# Side-chain recognition between a nanobody and a pterin-4-alpha-carbinolamine dehydratase

The target is a putative pterin-4-alpha-carbinolamine dehydratase from Alphaproteobacteria. The site considered here spans an N-terminal helical region, the loop and strand that follow it, and the acidic C-terminus. The binder is a nanobody (VHH).

Target sequence: MADLLPESERDAALAPLLESGWTVADGRDALTRSYQFRNFIDAFGFMTRAAIWAEKWKHHPEWSNVYNRVDVTLTTHDAGGLTELDVKLAKKMNQLADD

Starting nanobody: EVQLVESGGGLVQPGGSLTLSCAASGFTFSTSFMAWYRQAPGKKRELVAGIDGPGYTLYMDSVKGRFTISRDNAKNSVYLQMNSLRAEDTAVYYCATRILLASSPRYLRPVLLWGQGTLVTVSS

Folding the sequences together gives this model.
Amino acid sequence: MADLLPESERDAALAPLLESGWTVADGRDALTRSYQFRNFIDAFGFMTRAAIWAEKWKHHPEWSNVYNRVDVTLTTHDAGGLTELDVKLAKKMNQLADD
Amino acid sequence: EVQLVESGGGLVQPGGSLTLSCAASGFTFSTSFMAWYRQAPGKKRELVAGIDGPGYTLYMDSVKGRFTISRDNAKNSVYLQMNSLRAEDTAVYYCATRILLASSPRYLRPVLLWGQGTLVTVSS
């Protein structure tokens, strides 16, 4: 079970994510991002590849898709906020979108 | 055209204070990620502080408790209040934001764009 990001490590962990398009949600310790693709095929392909990693790591996003847009929210419910698992999956999703 | 114009740099003694300002234009400021970076001679540019659209702030370890980032959406401006300045804070300070590049065939890729910088010198 993952623990909350320690305060001493939180800014270093979140900085590259905020730089790359993630935000900390208003009123919730969660990361959100909107990915905009050329079309549905690319958006769904991204979600398919991301879902494989999410299941491998047993850590799943709250997400939705409308046509070419994928909206993602990451948080760790059992911990009540952001953990290393949220950071790890966010980085992987960025990598998969860039591929 | 995205423009970021930094101001407020100067010479200050150790222990002193300085406020940097960044005027932004050419993009939707209120939802943007804004940040301050710095580059000392011979060193890599490094993140100092960031603030996202909803107002979440983060800082590098060496400036926590001394520096405060803030934004004023009515003036399209971001600020860096620097207190208890040290010689190691000497650098050119850059304002930065994310822009979206259409260089990827599959999605719009965010990259950082910088202003020209403002020099801060901390010296006795």
């Amino acid at each position: 079970m993952a623990d909350l990001l320690p305060e001493s490590e939180r800014d270093a962990a979140l900085a590259p994510l905020l730089e790359s398009g993630w935000t900390v949600a208003d009123g919730r310790d969660a990361l959100t991002r909107s990915y905009q693709f050329r079309n549905f095929i690319d958006a769904f392909g991204f979600m398919t590849r991301a879902a494989i990693w999410a299941e491998k790591w047993k850590h799943h996003p709250e997400w939705s898709n409308v046509y070419n847009r994928v909206d993602v929210t990451l948080t760790t419910h059992d911990a009540g906020g952001l953990t290393e698992l949220d950071v790890k999956l966010a980085k992987k999703m960025n990598q998969l979108a860039d591929d | 055209e995205v423009q970021l114009v930094e101001s407020g740099g100067g010479l200050v003694q150790p222990g002193g204070s300085l406020t940097l300002s960044c005027a932004a234009s050419g993009f939707t400021f209120s939802t943007s990620f804004m940040a301050w970076y710095r580059q000392a001679p011979g060193k890599k540019r490094e993140l100092v502080a960031g603030i996202d659209g909803p107002g979440y702030t983060l800082y590098m370890d060496s400036v926590k408790g001394r520096f405060t980032i803030s934004r004023d959406n009515a003036k399209n401006s971001v600020y860096l209040q620097m207190n208890s300045l040290r010689a190691e804070d000497t650098a050119v300070y850059y304002c930065a934001t994310r822009i979206l590049l259409a260089s990827s065939p599959r999605y719009l890729r965010p990259v950082l764009l910088w202003g020209q910088g403002t020099l801060v010198t901390v010296s006795s």

All structures and binding effects described here are computed, and none has been measured. Residues are numbered sequentially along each chain, not by an antibody scheme.

In the starting model, the nanobody's CDR2 covers target residues R10 to L18 and the loop around V24, while its F33 and Y37 meet target E19. CDR3 reaches across to target Q36, F37 and R38 and to the C-terminus. Each candidate is made from the best design so far, called the parent, and compared with it.

## P54N

Replacing the CDR2 proline with asparagine, P54N, improves predicted binding. The proline only grazes target T23 and V24, whereas the asparagine hydrogen-bonds to the backbone of V24 and rests against target D26. An amide can pair with exposed loop backbone as a proline ring cannot, which probably explains the gain. This candidate becomes the parent.

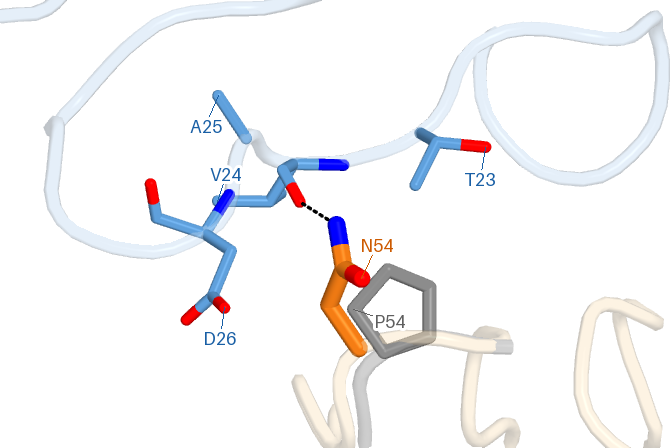
P54N beside target T23, V24, A25 and D26, with the old side chain in gray, the new one in orange and target residues in blue. Each close-up shows one of several predicted models, with close polar atoms joined by dashes; the text goes by what most predictions agree on, which may be fewer bonds.

## Y59F

With Y59F, also in CDR2, predicted binding is unchanged. Both residues hydrogen-bond to target D11 through their own backbone, an interaction that does not involve the tyrosine hydroxyl. The parent keeps Y59.

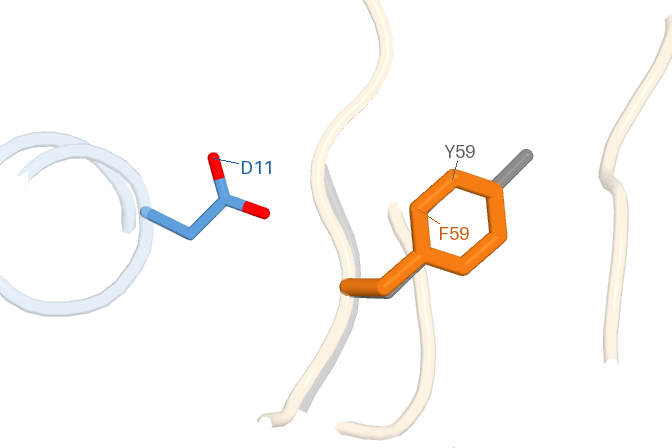
Y59F shown with target D11.

## P110Y

The CDR3 replacement P110Y is predicted to be tolerated, without benefit. Proline lies against target S20 and R33, and tyrosine against S20 and G21. Nearby, nanobody R98 gains a hydrogen bond to target T23 but gives up its contact with E19 and its bond to the G21 backbone. These exchanges appear to cancel, and P110 stays.

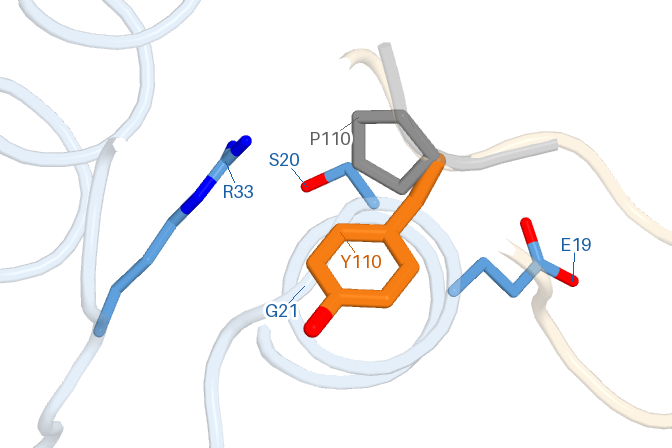
P110Y among target E19, S20, G21 and R33.

## Y56L

Predicted affinity falls sharply with Y56L in CDR2. The tyrosine hydrogen-bonds to target R10 and fits against R10, L14 and V24. Leucine keeps only V24 of these and adds D26. Its CDR2 neighbors suffer too: D52 and N54 both lose their hydrogen bonds to the target V24 backbone, and D52 leaves target T23. A branched side chain in place of the flat ring may therefore unseat the surrounding loop. The parent is retained.

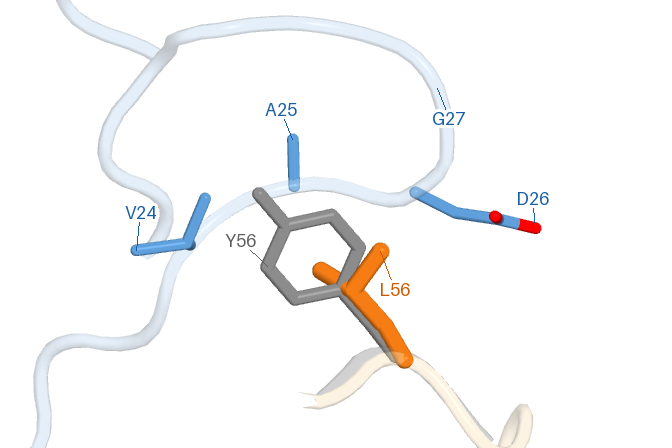
Y56L with target V24, A25, D26 and G27, the parent superimposed on the new pose.

## L58V

Shortening a CDR2 side chain through L58V is favored by the calculation. Leucine touches D11, L14, A15 and L18 on the target helix, and valine keeps all but L14. Elsewhere, nanobody R98 loses its contact with target E19 and its bond to the G21 backbone, and nanobody P105 loses a backbone hydrogen bond to target R38.

These losses do not explain an improvement, although a compact, beta-branched residue may sit more easily against the helix. V58 is carried forward.

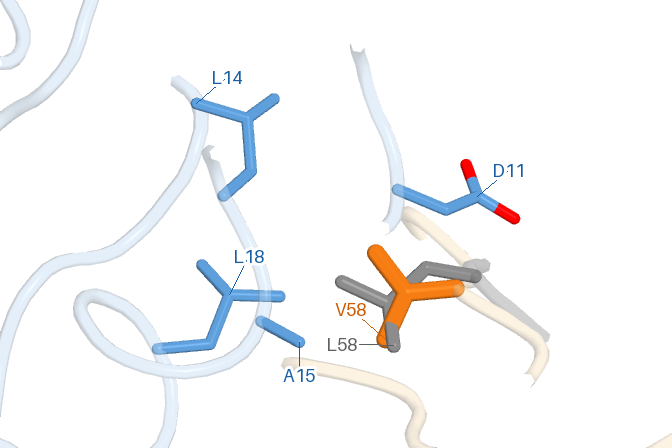
L58V facing target D11, L14, A15 and L18.

## D52I, Y107E and P110L

A candidate combining D52I in CDR2 with Y107E and P110L in CDR3 is strongly disfavored by the calculation. Isoleucine 52 touches target L18, T23 and V24 but cannot make the aspartate's hydrogen bond to the V24 backbone. Nanobody Y107 lies against target F37, A97 and D98 and hydrogen-bonds to D98, while glutamate manages only a faint contact with target R38. Leucine 110 trades the proline's firm contact with target S20 for glancing ones.

Exchanging an aromatic ring for a negative charge near the acidic C-terminus is a plausible cause, but the three effects cannot be separated. None of the replacements is kept.

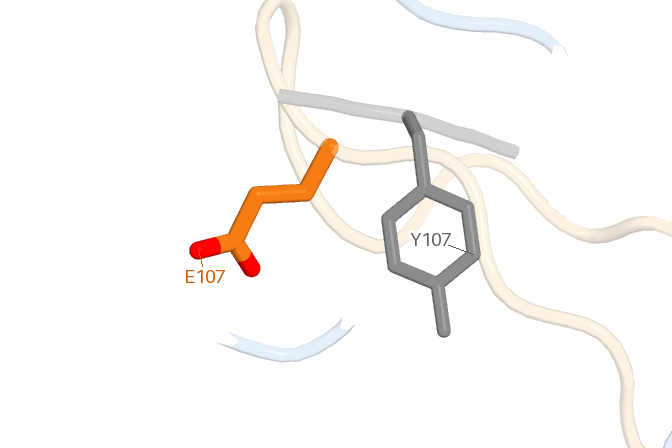
Y107E with the parent superimposed on the new pose, where no target residue is near enough to be drawn.

## Y56W

Enlarging the CDR2 ring with Y56W is predicted to be severely damaging. Tryptophan touches target R10 and V24 but lacks the tyrosine's hydrogen bond to R10 and its contact with L14. In CDR3, R98 recovers its interactions with target E19 and the G21 backbone, while R106 no longer rests against target D99. Aromatic character alone is evidently not enough, and the indole may be too broad for this space. Y56 remains.

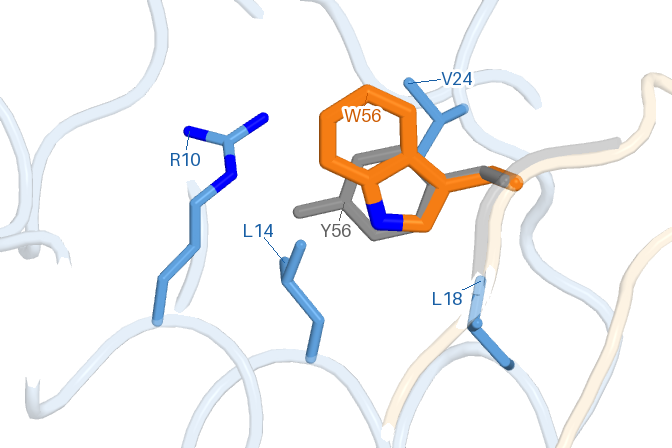
Y56W beside target R10, L14, L18 and V24.

## R98N, L101S and R109K

When R98N, L101S and R109K are made together in CDR3, predicted affinity rises. Arginine 98 hydrogen-bonds to the backbone of target L18 and touches G21, whereas the shorter asparagine bonds to the backbones of both L18 and E19. Lysine 109 forms a salt bridge with target D98, which the parent's arginine hardly reaches. Position 101 has no steady target contact in either form, and nanobody Y107 gains a contact with target Y35.

An amide suits the exposed backbone near the end of a helix, but this candidate cannot show which replacement is responsible. All three pass into the new parent.

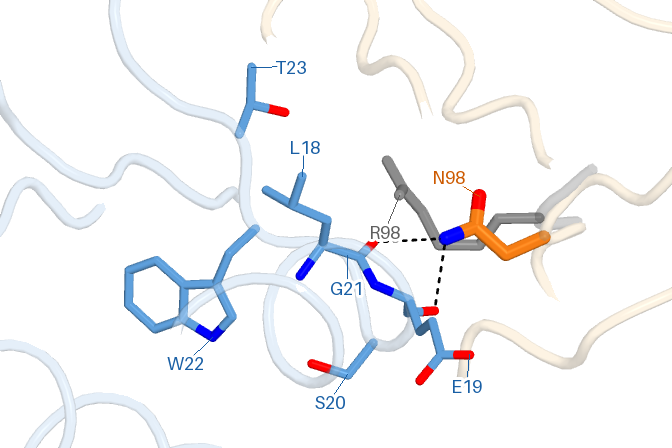
R98N alongside target L18, E19, S20, G21, W22 and T23.

## V58I

V58I leaves predicted binding unchanged. Isoleucine meets the same target residues as valine: D11, A15 and L18. Both side chains are beta-branched, so the earlier advantage over leucine may owe more to shape than to size. The parent keeps valine.

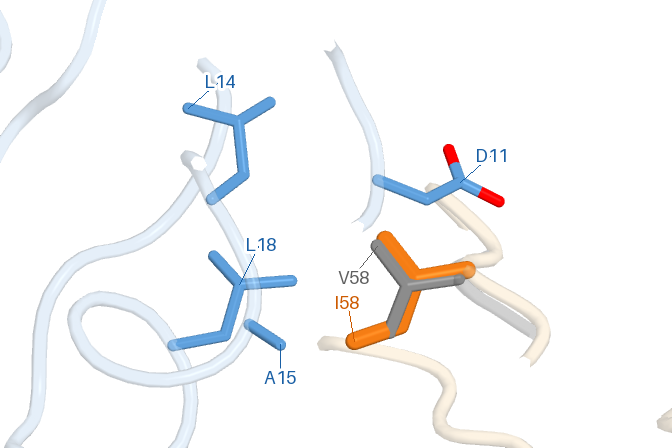
V58I against target D11, L14, A15 and L18.

## R106H

The calculation is indifferent to R106H in CDR3. Histidine preserves the backbone-to-backbone hydrogen bond with target R38 and the bond to the backbone of target D99. It gives up the arginine's close contacts with target D42 and D99, but also avoids placing a positive charge near target R49. Loss and relief may balance, and R106 is retained.

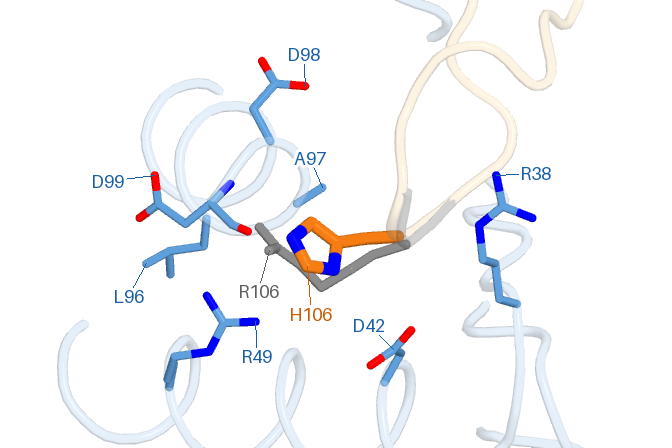
R106H with target R38, D42, R49, L96, A97, D98 and D99.

## Y56A

Removing the CDR2 ring through Y56A is predicted to be tolerated, with no clear gain or loss. Alanine touches only target V24, forfeiting the hydrogen bond to R10 and the contact with L14.

Those interactions thus seem dispensable, at least in this parent, and their loss is unlikely to be the whole reason for the leucine and tryptophan results. A reading that fits all three is that ill-fitting bulk costs more here than an empty space. The parent keeps Y56.

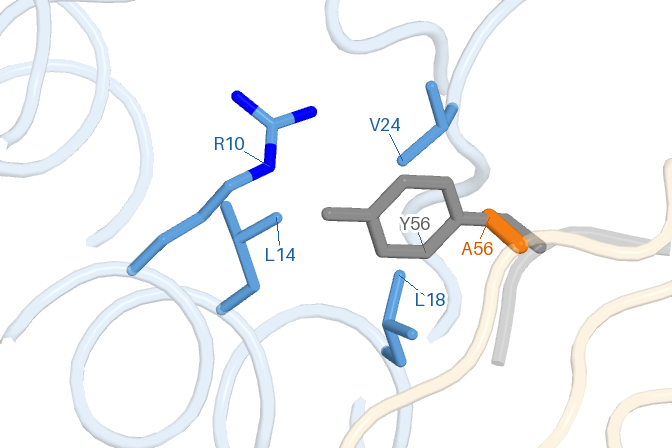
Y56A near target R10, L14, L18 and V24.

## F33V, P105S and Y107H

With F33V in CDR1 and P105S and Y107H in CDR3, predicted binding is greatly reduced. The nanobody can no longer be placed reliably on the target, so its new contacts are unknown. In the parent, F33 covers target L18 and E19, Y107 engages target Y35, F37, A97 and D98, and P105 merely brushes target R38. Shrinking both aromatic side chains may remove support from separate parts of the site, though neither can be blamed individually. The candidate is set aside.

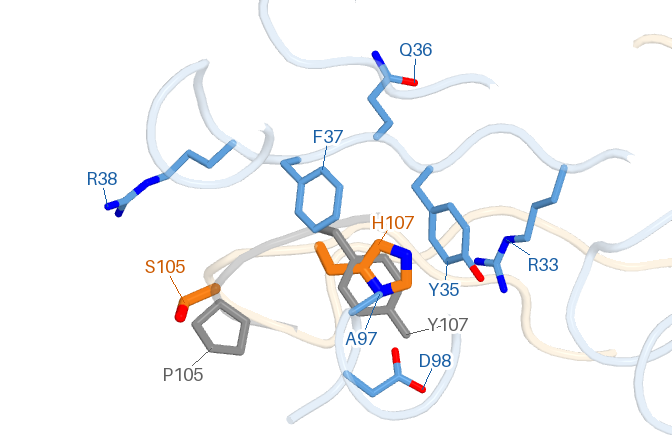
Y107H and P105S with target R33, Y35, Q36, F37, R38, A97 and D98.

## K109R

Restoring the CDR3 arginine, K109R, has no appreciable effect on predicted affinity. In this background either basic residue forms the salt bridge with target D98. The earlier gain from three replacements therefore probably does not depend on lysine. R98N is the likelier source because it contacts the target, although L101S is not excluded. K109 stays.

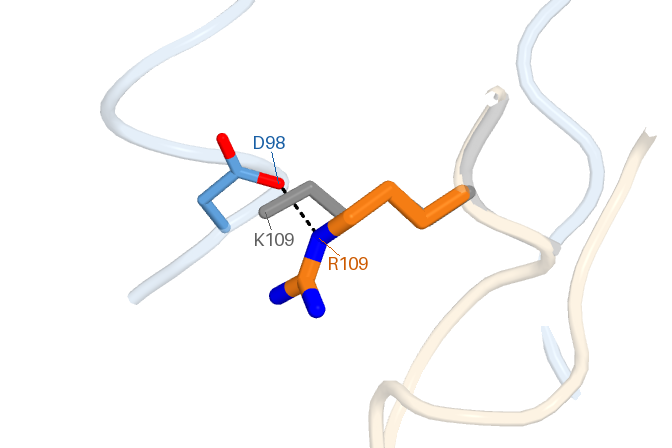
K109R opposite target D98.

## N54V

Predicted binding is reduced by N54V in CDR2. Asparagine hydrogen-bonds to the target V24 backbone and lies against T23 and D26, while valine only skims V24 and D26. Like the original proline, valine has no polar side-chain group, which supports the inference that the hydrogen bond matters here. N54 is retained.

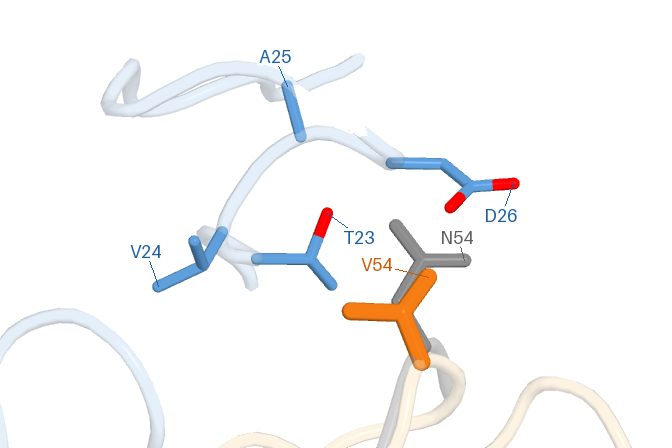
N54V beside target T23, V24, A25 and D26.

## T57I

The CDR2 replacement T57I is neutral in the calculation. Threonine and isoleucine alike make only marginal contact with target D11, so polarity here seems to matter little. Nanobody Y37 settles against target E19 without evident benefit, and the parent stands.

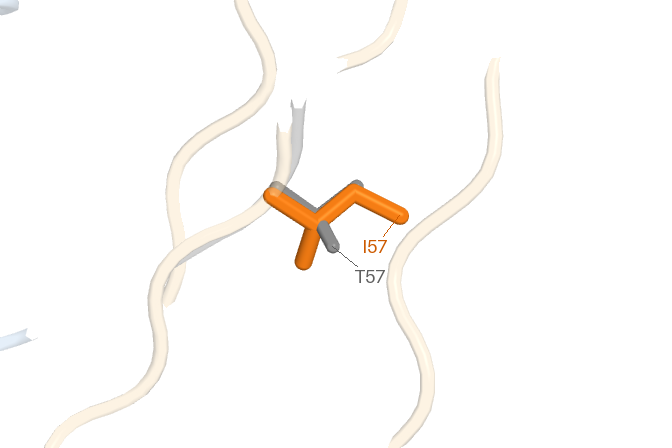
T57I, with no target residue close enough to be drawn.

## V58I, L100E and P105S

Combining V58I in CDR2 with L100E and P105S in CDR3 leaves predicted affinity level with the parent's. Position 58 still meets target D11, A15 and L18, position 100 has no steady target contact before or after, and position 105 still just brushes target R38. The tolerance of P105S here suggests that the large loss in its earlier combination comes from F33V, Y107H or both. These replacements are not carried forward.

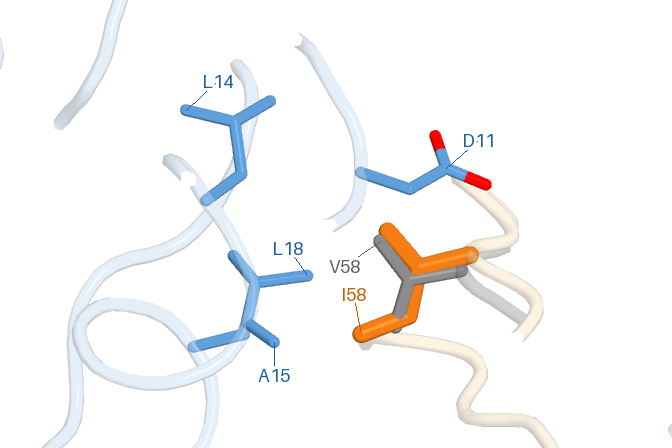
V58I in the combined candidate, with target D11, L14, A15 and L18.

## The resulting design

The best design overall carries P54N, L58V, R98N, L101S and R109K. Its predicted binding is greatly improved over the start, and its interface is modelled with confidence.

Final nanobody: EVQLVESGGGLVQPGGSLTLSCAASGFTFSTSFMAWYRQAPGKKRELVAGIDGNGYTVYMDSVKGRFTISRDNAKNSVYLQMNSLRAEDTAVYYCATNILSASSPRYLKPVLLWGQGTLVTVSS

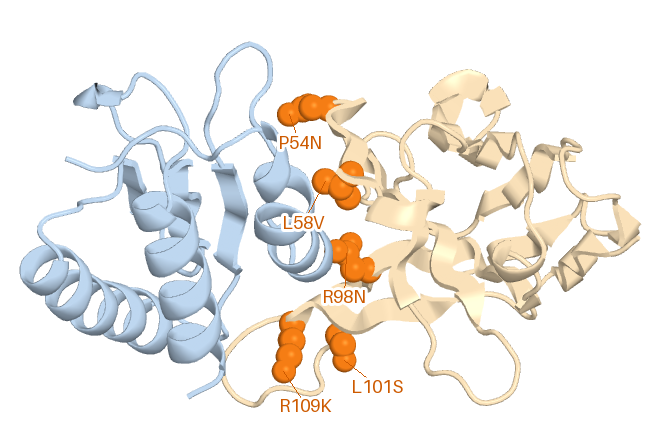
The final complex, with the target in pale blue, the nanobody in pale orange and the side chains that differ from the start as orange spheres.

## What this target asks of a binder

The predictions favor short polar side chains where the target exposes its backbone. Nanobody D52 and N54 bond to the loop at target V24, and N98 bonds to the helix end at target L18 and E19. The evidence is clearest at position 54, where asparagine outperforms both proline and valine.

Along the target helix, the calculation prefers beta-branched valine or isoleucine to leucine at nanobody position 58, and it accepts tyrosine or alanine at 56. Nanobody F33 covers target L18 and E19, while framework Y37 and K64, neither of which is varied, supply polar partners for target E19 and D11.

Toward the target's C-terminus, the favored designs keep the aromatic Y107 and a basic residue at 109, both facing target D98. Nanobody positions 106 and 108 pair backbone to backbone with target R38 and Q36, and 106 accepts arginine or histidine. The tolerated replacements at 57, 59, 100, 105 and 110 suggest some freedom at those positions.

The predictions argue against leucine or tryptophan at nanobody position 56 and against losing the amide at 54. They also caution against a nonpolar residue at 52, an acid at 107 and smaller side chains in place of F33 or Y107, although these warnings rest only on combined replacements.